# Reading a nanobody interface on a bacterial exonuclease domain

Target, an exonuclease domain-containing protein from Bdellovibrionota (possibly one domain of it): MKYLSFDIEATGLAENDYLIEFGMVPFCSETGEIAHHLEKNWYVKCPSFEELKPRLDKWVIDHNKELIDKAHNEGEELNQFKILLETYLNDPEVTEYFQKTERNKIVLFGKSLNAIDLPFMNRDLGWNFMREHFHHQVLDLSSVVMSMCDMKLLPDSCQSGSGLMKHFKMGDVAHTALADAVNTADLYLKVMKSAKKS
Binder, the starting nanobody (VHH): EVQLVESGGGLVQAGGSLRLSCAASGRTAILDVMGWFRQAPGKERTFVARIELVDGNTYYADSVKGRFTISRDNAKNTVYLQMNSLKPEDTAIYYCAAALDMKYLETAQYWGQGTQVTVSS

Structure prediction before any mutation:
Amino acid sequence: MKYLSFDIEATGLAENDYLIEFGMVPFCSETGEIAHHLEKNWYVKCPSFEELKPRLDKWVIDHNKELIDKAHNEGEELNQFKILLETYLNDPEVTEYFQKTERNKIVLFGKSLNAIDLPFMNRDLGWNFMREHFHHQVLDLSSVVMSMCDMKLLPDSCQSGSGLMKHFKMGDVAHTALADAVNTADLYLKVMKSAKKS
Amino acid sequence: EVQLVESGGGLVQAGGSLRLSCAASGRTAILDVMGWFRQAPGKERTFVARIELVDGNTYYADSVKGRFTISRDNAKNTVYLQMNSLKPEDTAIYYCAAALDMKYLETAQYWGQGTQVTVSS
């Protein structure tokens, strides 16, 4: 089955926090292929690092300043990001890949989507946009891993994102939403391969 | 559901020490990070310390470096904050927090009820 793996970066998870990066890559669970020729990454404009700093976590300050600076200086205005994403979702190469129609919508894939990514997507793109382009069901790697642990096909330590990465010996990669979307798809393919060998 | 319960707060004289505990229960295997925040009267909650639950990496606010140590006991799903050389400005309610993603501890999904620490002159 074909999925759109995506990941976002944000300034934090509060209602007044900003989406600052969106990365995505299509992939096929049947072939195990990640469609890198269809990958995209955008930065979304946010306030300056100095304006945000009083509310940022120490870890974010130490590790994400460059990301916030890039989003502030080079990021798309939110309305322009929405236009760019819609143009991509309607691109003939993308619609042919997914066989997208009004009745066959794109299935989103990610990790912990209800807790992290979907609140931003629903807030910033809006209800009509989300229903027009995306299937009502999502594939969430956290839910897949939970089920695998219940079946004793993975150790319980895999339930955390860091624990799953460690189990499959995946190191940290470049700190971008696209890189995380690729890694999450690759993790899913590894989990599926592991389950089939059982 | 994850539940966090703090303990170990109290009254202590300046220069003294306290050890706070945060016991996690429920589906703790989903957590990537735990940490401590504090809120002084009339002020906003601020970061104190955090620990990454897989790799054990620790991070501290500048105001507590060298005086506070965060640690964990995986067998008991408990995180500790050893507070040494306490100052009156350390007086606050201390909150334990836990998150699914290391980047978002301040806006974390799980919080404890808080424990009062009072440092007298």
């Amino acid at each position: 089955m074909k999925y759109l793996s995506f990941d976002i970066e944000a300034t934090g998870l509060a209602e007044n926090d900003y989406l600052i990066e969106f990365g995505m890559v299509p992939f096929c669970s049947e072939t195990g292929e990640i469609a890198h020729h269809l990958e995209k990454n955008w930065y979304v404009k946010c306030p300056s690092f100095e304006e945000l700093k009083p509310r940022l976590d120490k870890w974010v300050i130490d590790h994400n300043k460059e990301l916030i600076d890039k989003a502030h200086n080079e990021g798309e205005e939110l309305n322009q990001f929405k236009i760019l994403l819609e143009t991509y979702l309607n691109d003939p190469e993308v619609t042919e890949y997914f066989q997208k129609t009004e009745r066959n919508k794109i299935v989103l894939f990610g990790k912990s989507l209800n807790a992290i990514d979907l609140p931003f997507m629903n807030r910033d793109l809006g209800w009509n946009f989300m229903r027009e382009h995306f299937h009502h069901q999502v594939l969430d790697l956290s839910s897949v891993v939970m089920s695998m642990c219940d079946m004793k096909l993975l150790p319980d330590s895999c339930q955390s994102g860091s624990g799953l990465m460690k189990h499959f010996k995946m190191g940290d990669v470049a700190h971008t939403a696209l890189a995380d979307a690729v890694n999450t798809a690759d993790l899913y393919l590894k989990v599926m391969k592991s389950a089939k060998k059982s | 559901e994850v539940q966090l319960v703090e303990s170990g707060g109290g009254l202590v004289q300046a220069g003294g020490s306290l050890r706070l505990s945060c016991a996690a229960s429920g589906r703790t295997a989903i957590l990537d990070v735990m940490g401590w925040f504090r809120q002084a009267p009339g002020k906003e909650r601020t970061f104190v310390a955090r620990i990454e639950l897989v790799d054990g990496n620790t991070y501290y606010a500048d105001s507590v470096k060298g005086r506070f140590t965060i640690s964990r006991d995986n067998a008991k799903n408990t995180v500790y904050l050893q507070m040494n050389s306490l100052k009156p400005e350390d007086t606050a309610i201390y909150y334990c927090a836990a998150a699914l993603d290391m980047k978002y501890l301040e806006t974390a999904q799980y919080w404890g009820q808080g424990t009062q620490v009072t440092v007298s002159s």

## The site

Exonucleases trim nucleic acids from their ends. The surface studied here combines several kinds of chemistry. Target residues I8, E9 and A10 lead into a loop, T11 to A14. Beside them lies a charged stretch, P54 to K58, followed by the aromatic W59. A small, polar stretch, S160 to G163, forms another edge.

The nanobody meets this surface with all three CDRs, numbered here simply by position along the chain. In CDR1, binder D32 hydrogen-bonds to target S160 and S162. In CDR2, binder R50 forms a salt bridge with target D57. In CDR3, K103 pairs with target E9, while Y104, E106 and T107 reach the backbone of A10, D57 and L13.

All structures and outcomes here are computed; none comes from an experiment. Each mutant is compared with the incumbent, the best design so far.

## The first and third loops

The first change is D32Y, in CDR1. D32's side chain bonds to S160 and S162 of the target, including the backbone of S162. Through D32Y the binder is modified, and its predicted affinity for the target falls sharply. The incumbent stays. The model gives no dependable placement for Y32, but tyrosine lacks aspartate's negative charge, which probably matters beside these polar residues.

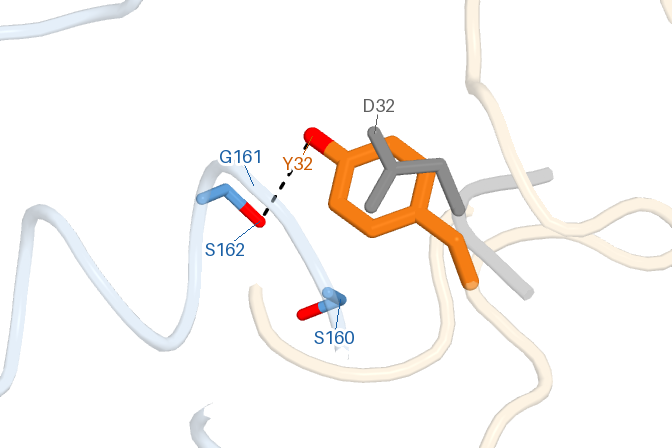
D32Y is shown beside target residues S160, G161 and S162, with the old side chain in gray, the new one in orange and the target in blue. Dashes in these pictures mark polar contacts in a single prediction; the discussion ignores those that don't recur across predictions.

Y104F removes a single hydroxyl from CDR3. Y104 lies against target A10, G12 and L13, and its side chain bonds to the backbone of A10. For Y104F, the model expects binding to fall, so tyrosine is kept. F104's position is uncertain, but phenylalanine cannot make that side-chain hydrogen bond, a likely reason for the loss.

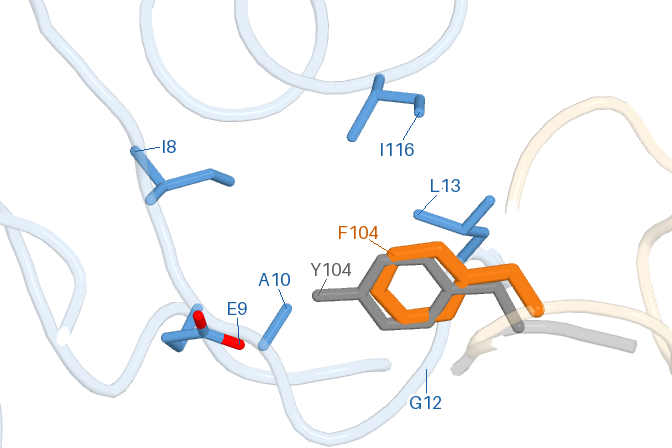
Y104F is shown among target residues I8, E9, A10, G12, L13 and I116.

Two changes come together in the next mutant: I30Y in CDR1 and D101K in CDR3. I30 only grazes target Q159 and S160, and D101 makes similarly slight contact with I116. As for I30Y with D101K, the binder ends up with weaker predicted binding, and neither change is kept. Neither new side chain is placed reliably, so the contacts cannot say which one costs more.

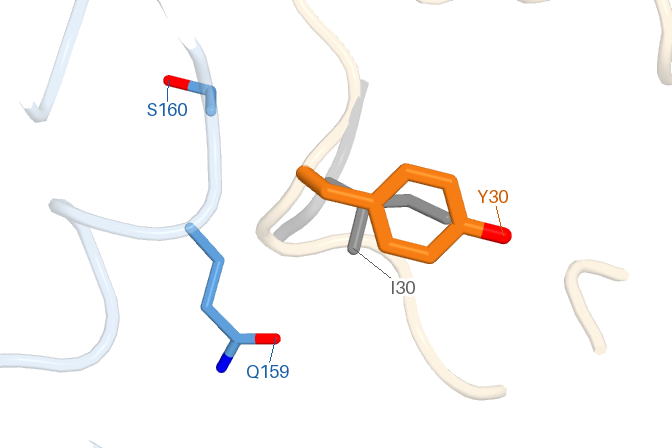
I30Y is shown beside target residues Q159 and S160.

R27I in CDR1 is paired with Y59G in CDR2. R27 rests on target M146 and hydrogen-bonds to Q159; Y59 covers W59 and H63. With R27I and Y59G in place, the binder's predicted affinity falls, and the incumbent remains. The new contacts are unresolved. Isoleucine cannot hydrogen-bond through its side chain and glycine has almost no side chain at all, so either change could contribute.

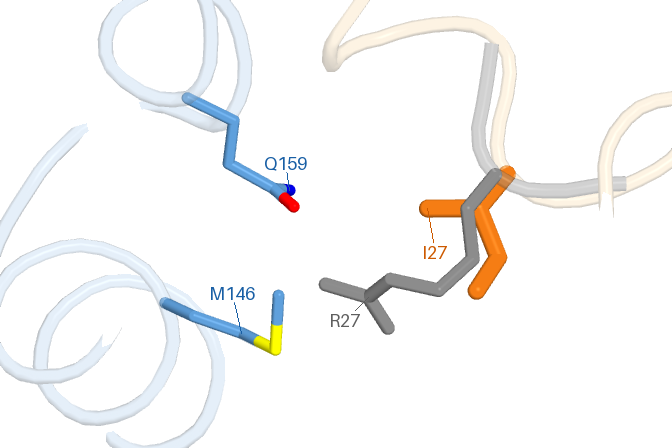
R27I is shown beside target residues M146 and Q159.

D101G tests position 101 alone. D101 has only that slight contact with target I116. For D101G, the model expects binding to fall, and aspartate stays. G101 keeps no steady contact with the target. Losing so small a touch hardly explains the result, and the contacts offer no fuller answer.

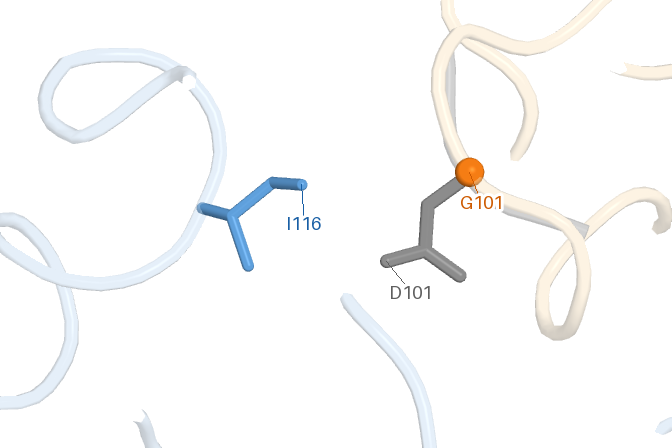
D101G is shown beside target residue I116.

## Around D57 and the A10 to L13 stretch

R50M replaces a charged CDR2 residue with a neutral one. R50 forms a salt bridge with target D57 and lies against W59. As for R50M, the binder ends up binding far worse by prediction, so R50 stays. M50 has no trustworthy placement, but methionine cannot form a salt bridge, and that loss probably accounts for much of the drop.

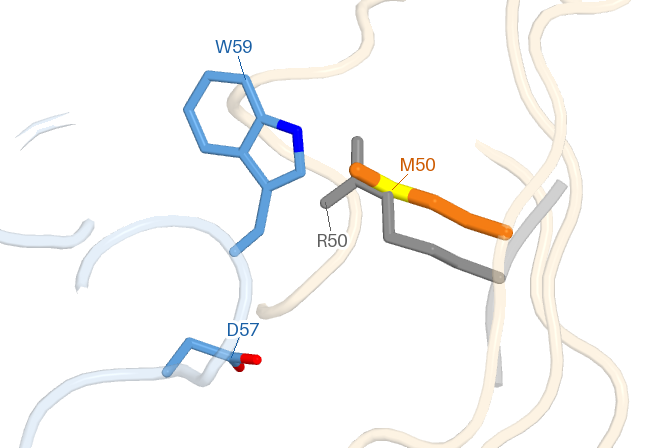
R50M is shown beside target residues D57 and W59.

I30L in CDR1 now comes with Y104W in CDR3. I30 makes its light contact with target Q159 and S160, while Y104 bonds to the backbone of A10 and covers A10, G12 and L13. Through this pair of changes, predicted affinity drops steeply, and both are dropped. Neither new residue is confidently placed. Tryptophan's larger side chain may suit this spot poorly, but I30L has not been separated from it.

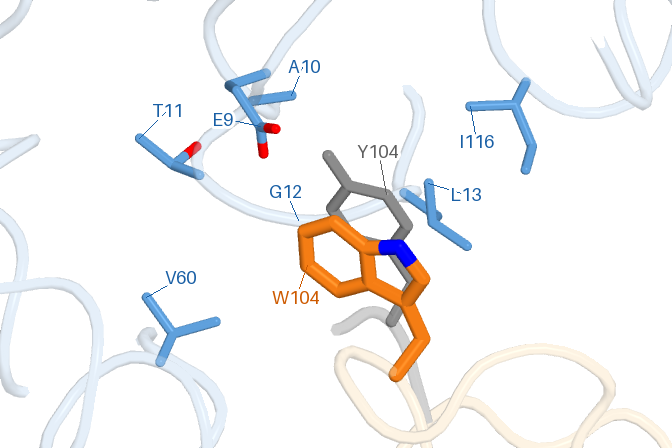
Y104W is shown among target residues E9, A10, T11, G12, L13, V60 and I116.

E106R reverses a charge in CDR3. E106's side chain bonds to the backbone of target D57, yet its own negative charge sits close to D57's. For E106R, the model expects binding to rise, and R106 joins the incumbent. Its side chain bonds to the backbone of T11 and R55 and forms a salt bridge with D17, although it also sits near the like-charged R55. Exchanging repulsion at D57 for attraction at D17 is a plausible reason for the gain.

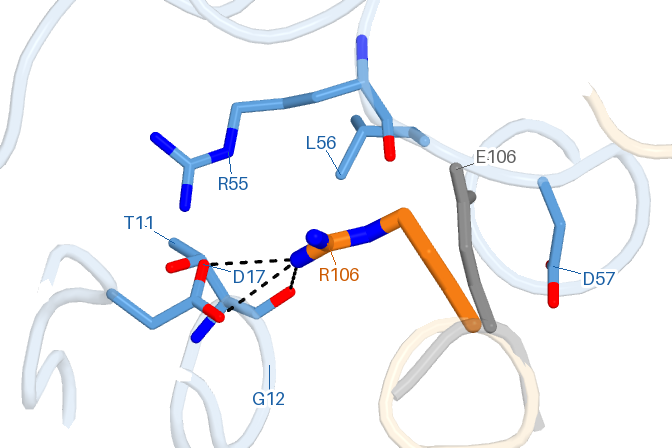
E106R is shown among target residues T11, G12, D17, R55, L56 and D57.

T107A shortens the neighboring residue. T107's side chain bonds to the backbone of target L13 and touches L13 and A14. As for T107A, the binder ends up much weaker in the prediction, and threonine stays. A107 cannot be placed with confidence, but alanine's side chain has nothing to hydrogen-bond with, which probably hurts here.

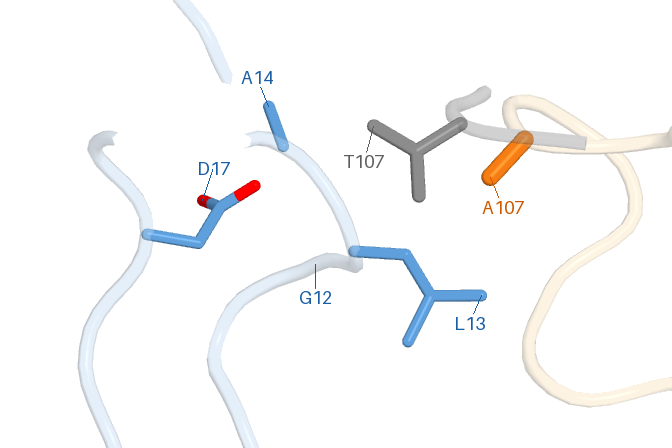
T107A is shown among target residues G12, L13, A14 and D17.

R106D returns a negative charge to position 106. The incumbent's R106 holds the backbone of target T11 and R55 and pairs with D17. Through R106D, the binder's predicted affinity falls, so arginine remains. D106 lies against D57 with the same charge, and the arginine's hydrogen bonds and salt bridge are gone. Renewed repulsion is the likely problem.

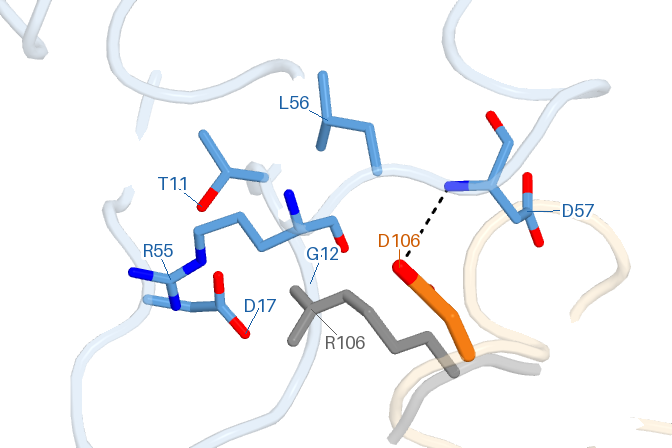
R106D is shown among target residues T11, G12, D17, R55, L56 and D57.

Y59I in CDR2 is combined with T107N in CDR3. Y59 covers target W59 and H63, and T107 bonds to the backbone of L13. For this pair, the model expects binding to rise, and both changes enter the incumbent. I59 now lies against K58 and W59, while N107 keeps the side-chain bond to L13's backbone. Retaining that polar link may help explain why N107 is tolerated where alanine was not, but the gain cannot be divided between the two changes.

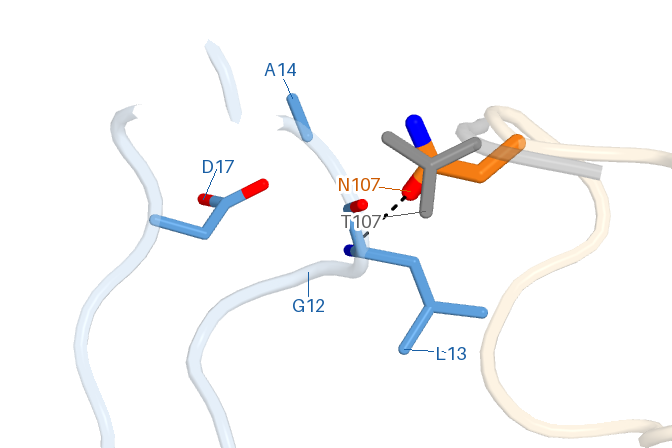
T107N is shown among target residues G12, L13, A14 and D17.

## The edges of the site

I30S puts a small polar residue in CDR1, where I30 lightly touches target Q159 and S160. As for I30S, the binder ends up with about the same predicted binding, and the incumbent keeps isoleucine. S30 rests on Q159, so a modest contact survives the change in polarity.

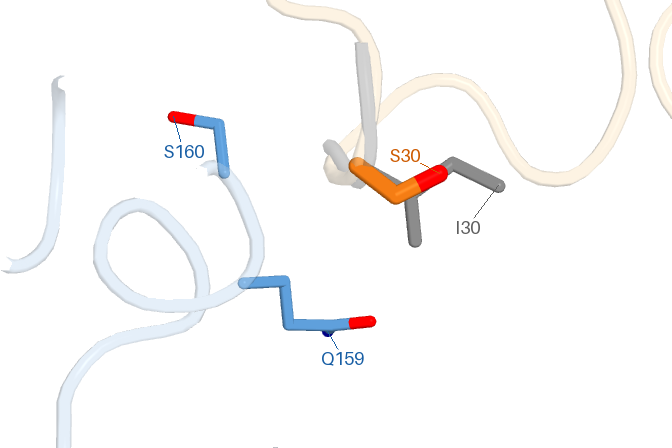
I30S is shown beside target residues Q159 and S160.

I59K in CDR2 and R106S in CDR3 arrive together. I59 covers target K58 and W59. R106's side chain now bonds to the backbone of P54, R55 and L56, while its own backbone bonds to D57. Through I59K and R106S, predicted affinity falls sharply, and neither is kept. K59 merely grazes D62; S106 still bonds to D57 but loses the links to P54, R55 and L56. Serine is probably too short to replace arginine, though K59's share is unknown.

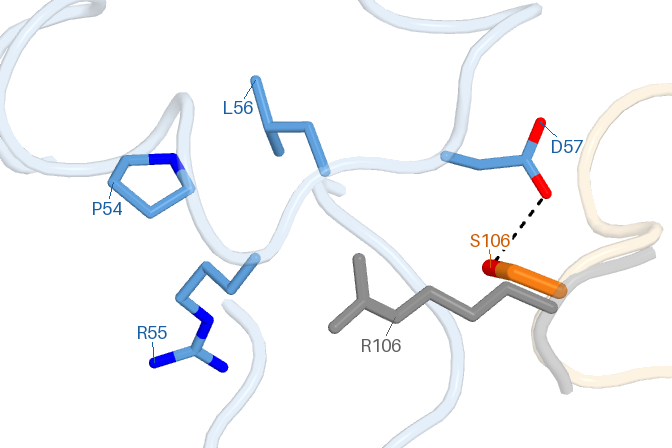
R106S is shown among target residues P54, R55, L56 and D57.

D32E in CDR1 and K103R in CDR3 both preserve charge. D32 bonds to target S162; K103 forms salt bridges with E9 and D180 and touches W59. For D32E with K103R, the model expects binding to rise, and both are carried forward. E32 bonds to S162 and the backbone of G161. R103 keeps E9 and W59 and bonds to the backbone of I8, but gives up D180. The added hydrogen bonds may explain the gain, without showing which change matters more.

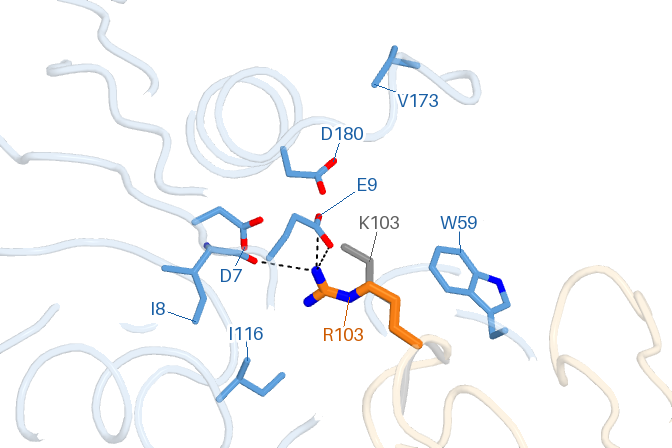
K103R is shown among target residues D7, I8, E9, W59, I116, V173 and D180.

R27K in CDR1 is joined by L105F in CDR3. R27 now has only light contact with target M146 and Q159, and L105's backbone bonds to D57. As for R27K with L105F, the binder ends up binding far worse by prediction, and the incumbent stands. K27 has no steady contact, F105 keeps the backbone bond, and Y104 loses its touch on V60. These small shifts do not explain so large a fall.

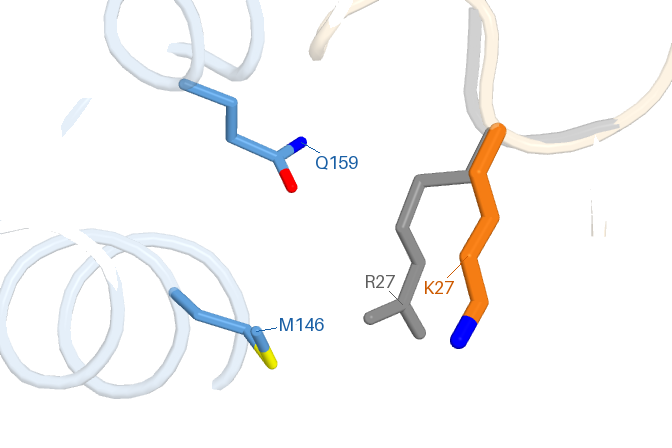
R27K is shown beside target residues M146 and Q159.

I59V trims the CDR2 residue as R106N shortens the one in CDR3. I59 covers target K58 and W59; R106 holds the backbone of P54, R55 and L56. Through I59V and R106N, the binder's predicted affinity falls, and the incumbent is unchanged. V59 reaches K58 but not W59, and N106 keeps only L56 of those three backbone partners. Smaller side chains probably give up useful reach at one or both positions.

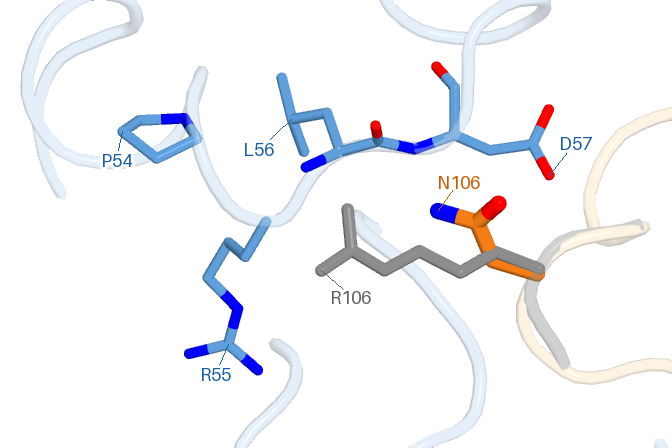
R106N is shown among target residues P54, R55, L56 and D57.

## The whole complex

The best design overall carries D32E, Y59I, K103R, E106R and T107N, and its predicted binding is far better than the starting nanobody's.

Best design: EVQLVESGGGLVQAGGSLRLSCAASGRTAILEVMGWFRQAPGKERTFVARIELVDGNTIYADSVKGRFTISRDNAKNTVYLQMNSLKPEDTAIYYCAAALDMRYLRNAQYWGQGTQVTVSS

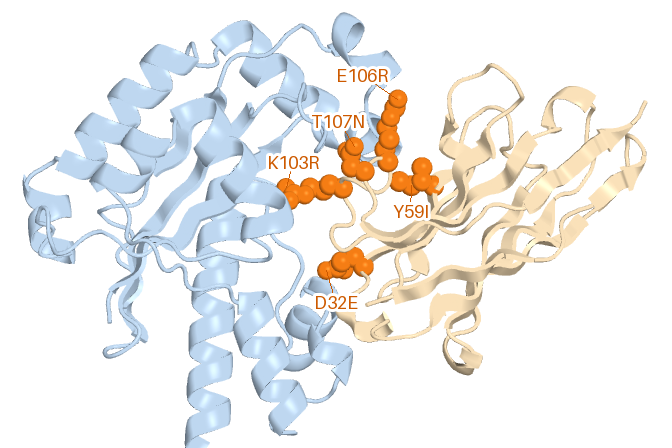
The whole complex is shown with the target in pale blue, the binder in pale orange and the side chains that differ from the start as orange spheres.

## What this target wants from a binder

The predictions favor an acid at binder position 32, facing target S160 to S162: aspartate serves, and glutamate belongs to a pair that improves binding. They favor arginine at position 50, opposite D57, and a positive charge at 103, near E9.

Position 104 favors tyrosine, whose hydroxyl reaches A10; phenylalanine alone is worse. Position 107 needs a side chain that can hydrogen-bond to L13's backbone, as threonine and asparagine do and alanine cannot. At 106, long, positively charged arginine is favored. Acids there face repulsion from D57, while serine and asparagine lose backbone contacts, though both were tested alongside changes at 59.

At position 59, isoleucine covers K58 and W59 in the best design. Glycine, lysine and valine all appear in weaker mutants, but never alone. Position 30 tolerates serine, so it seems less demanding. Position 101 calls for caution: replacing aspartate with glycine is predicted to hurt, for reasons the contacts leave open.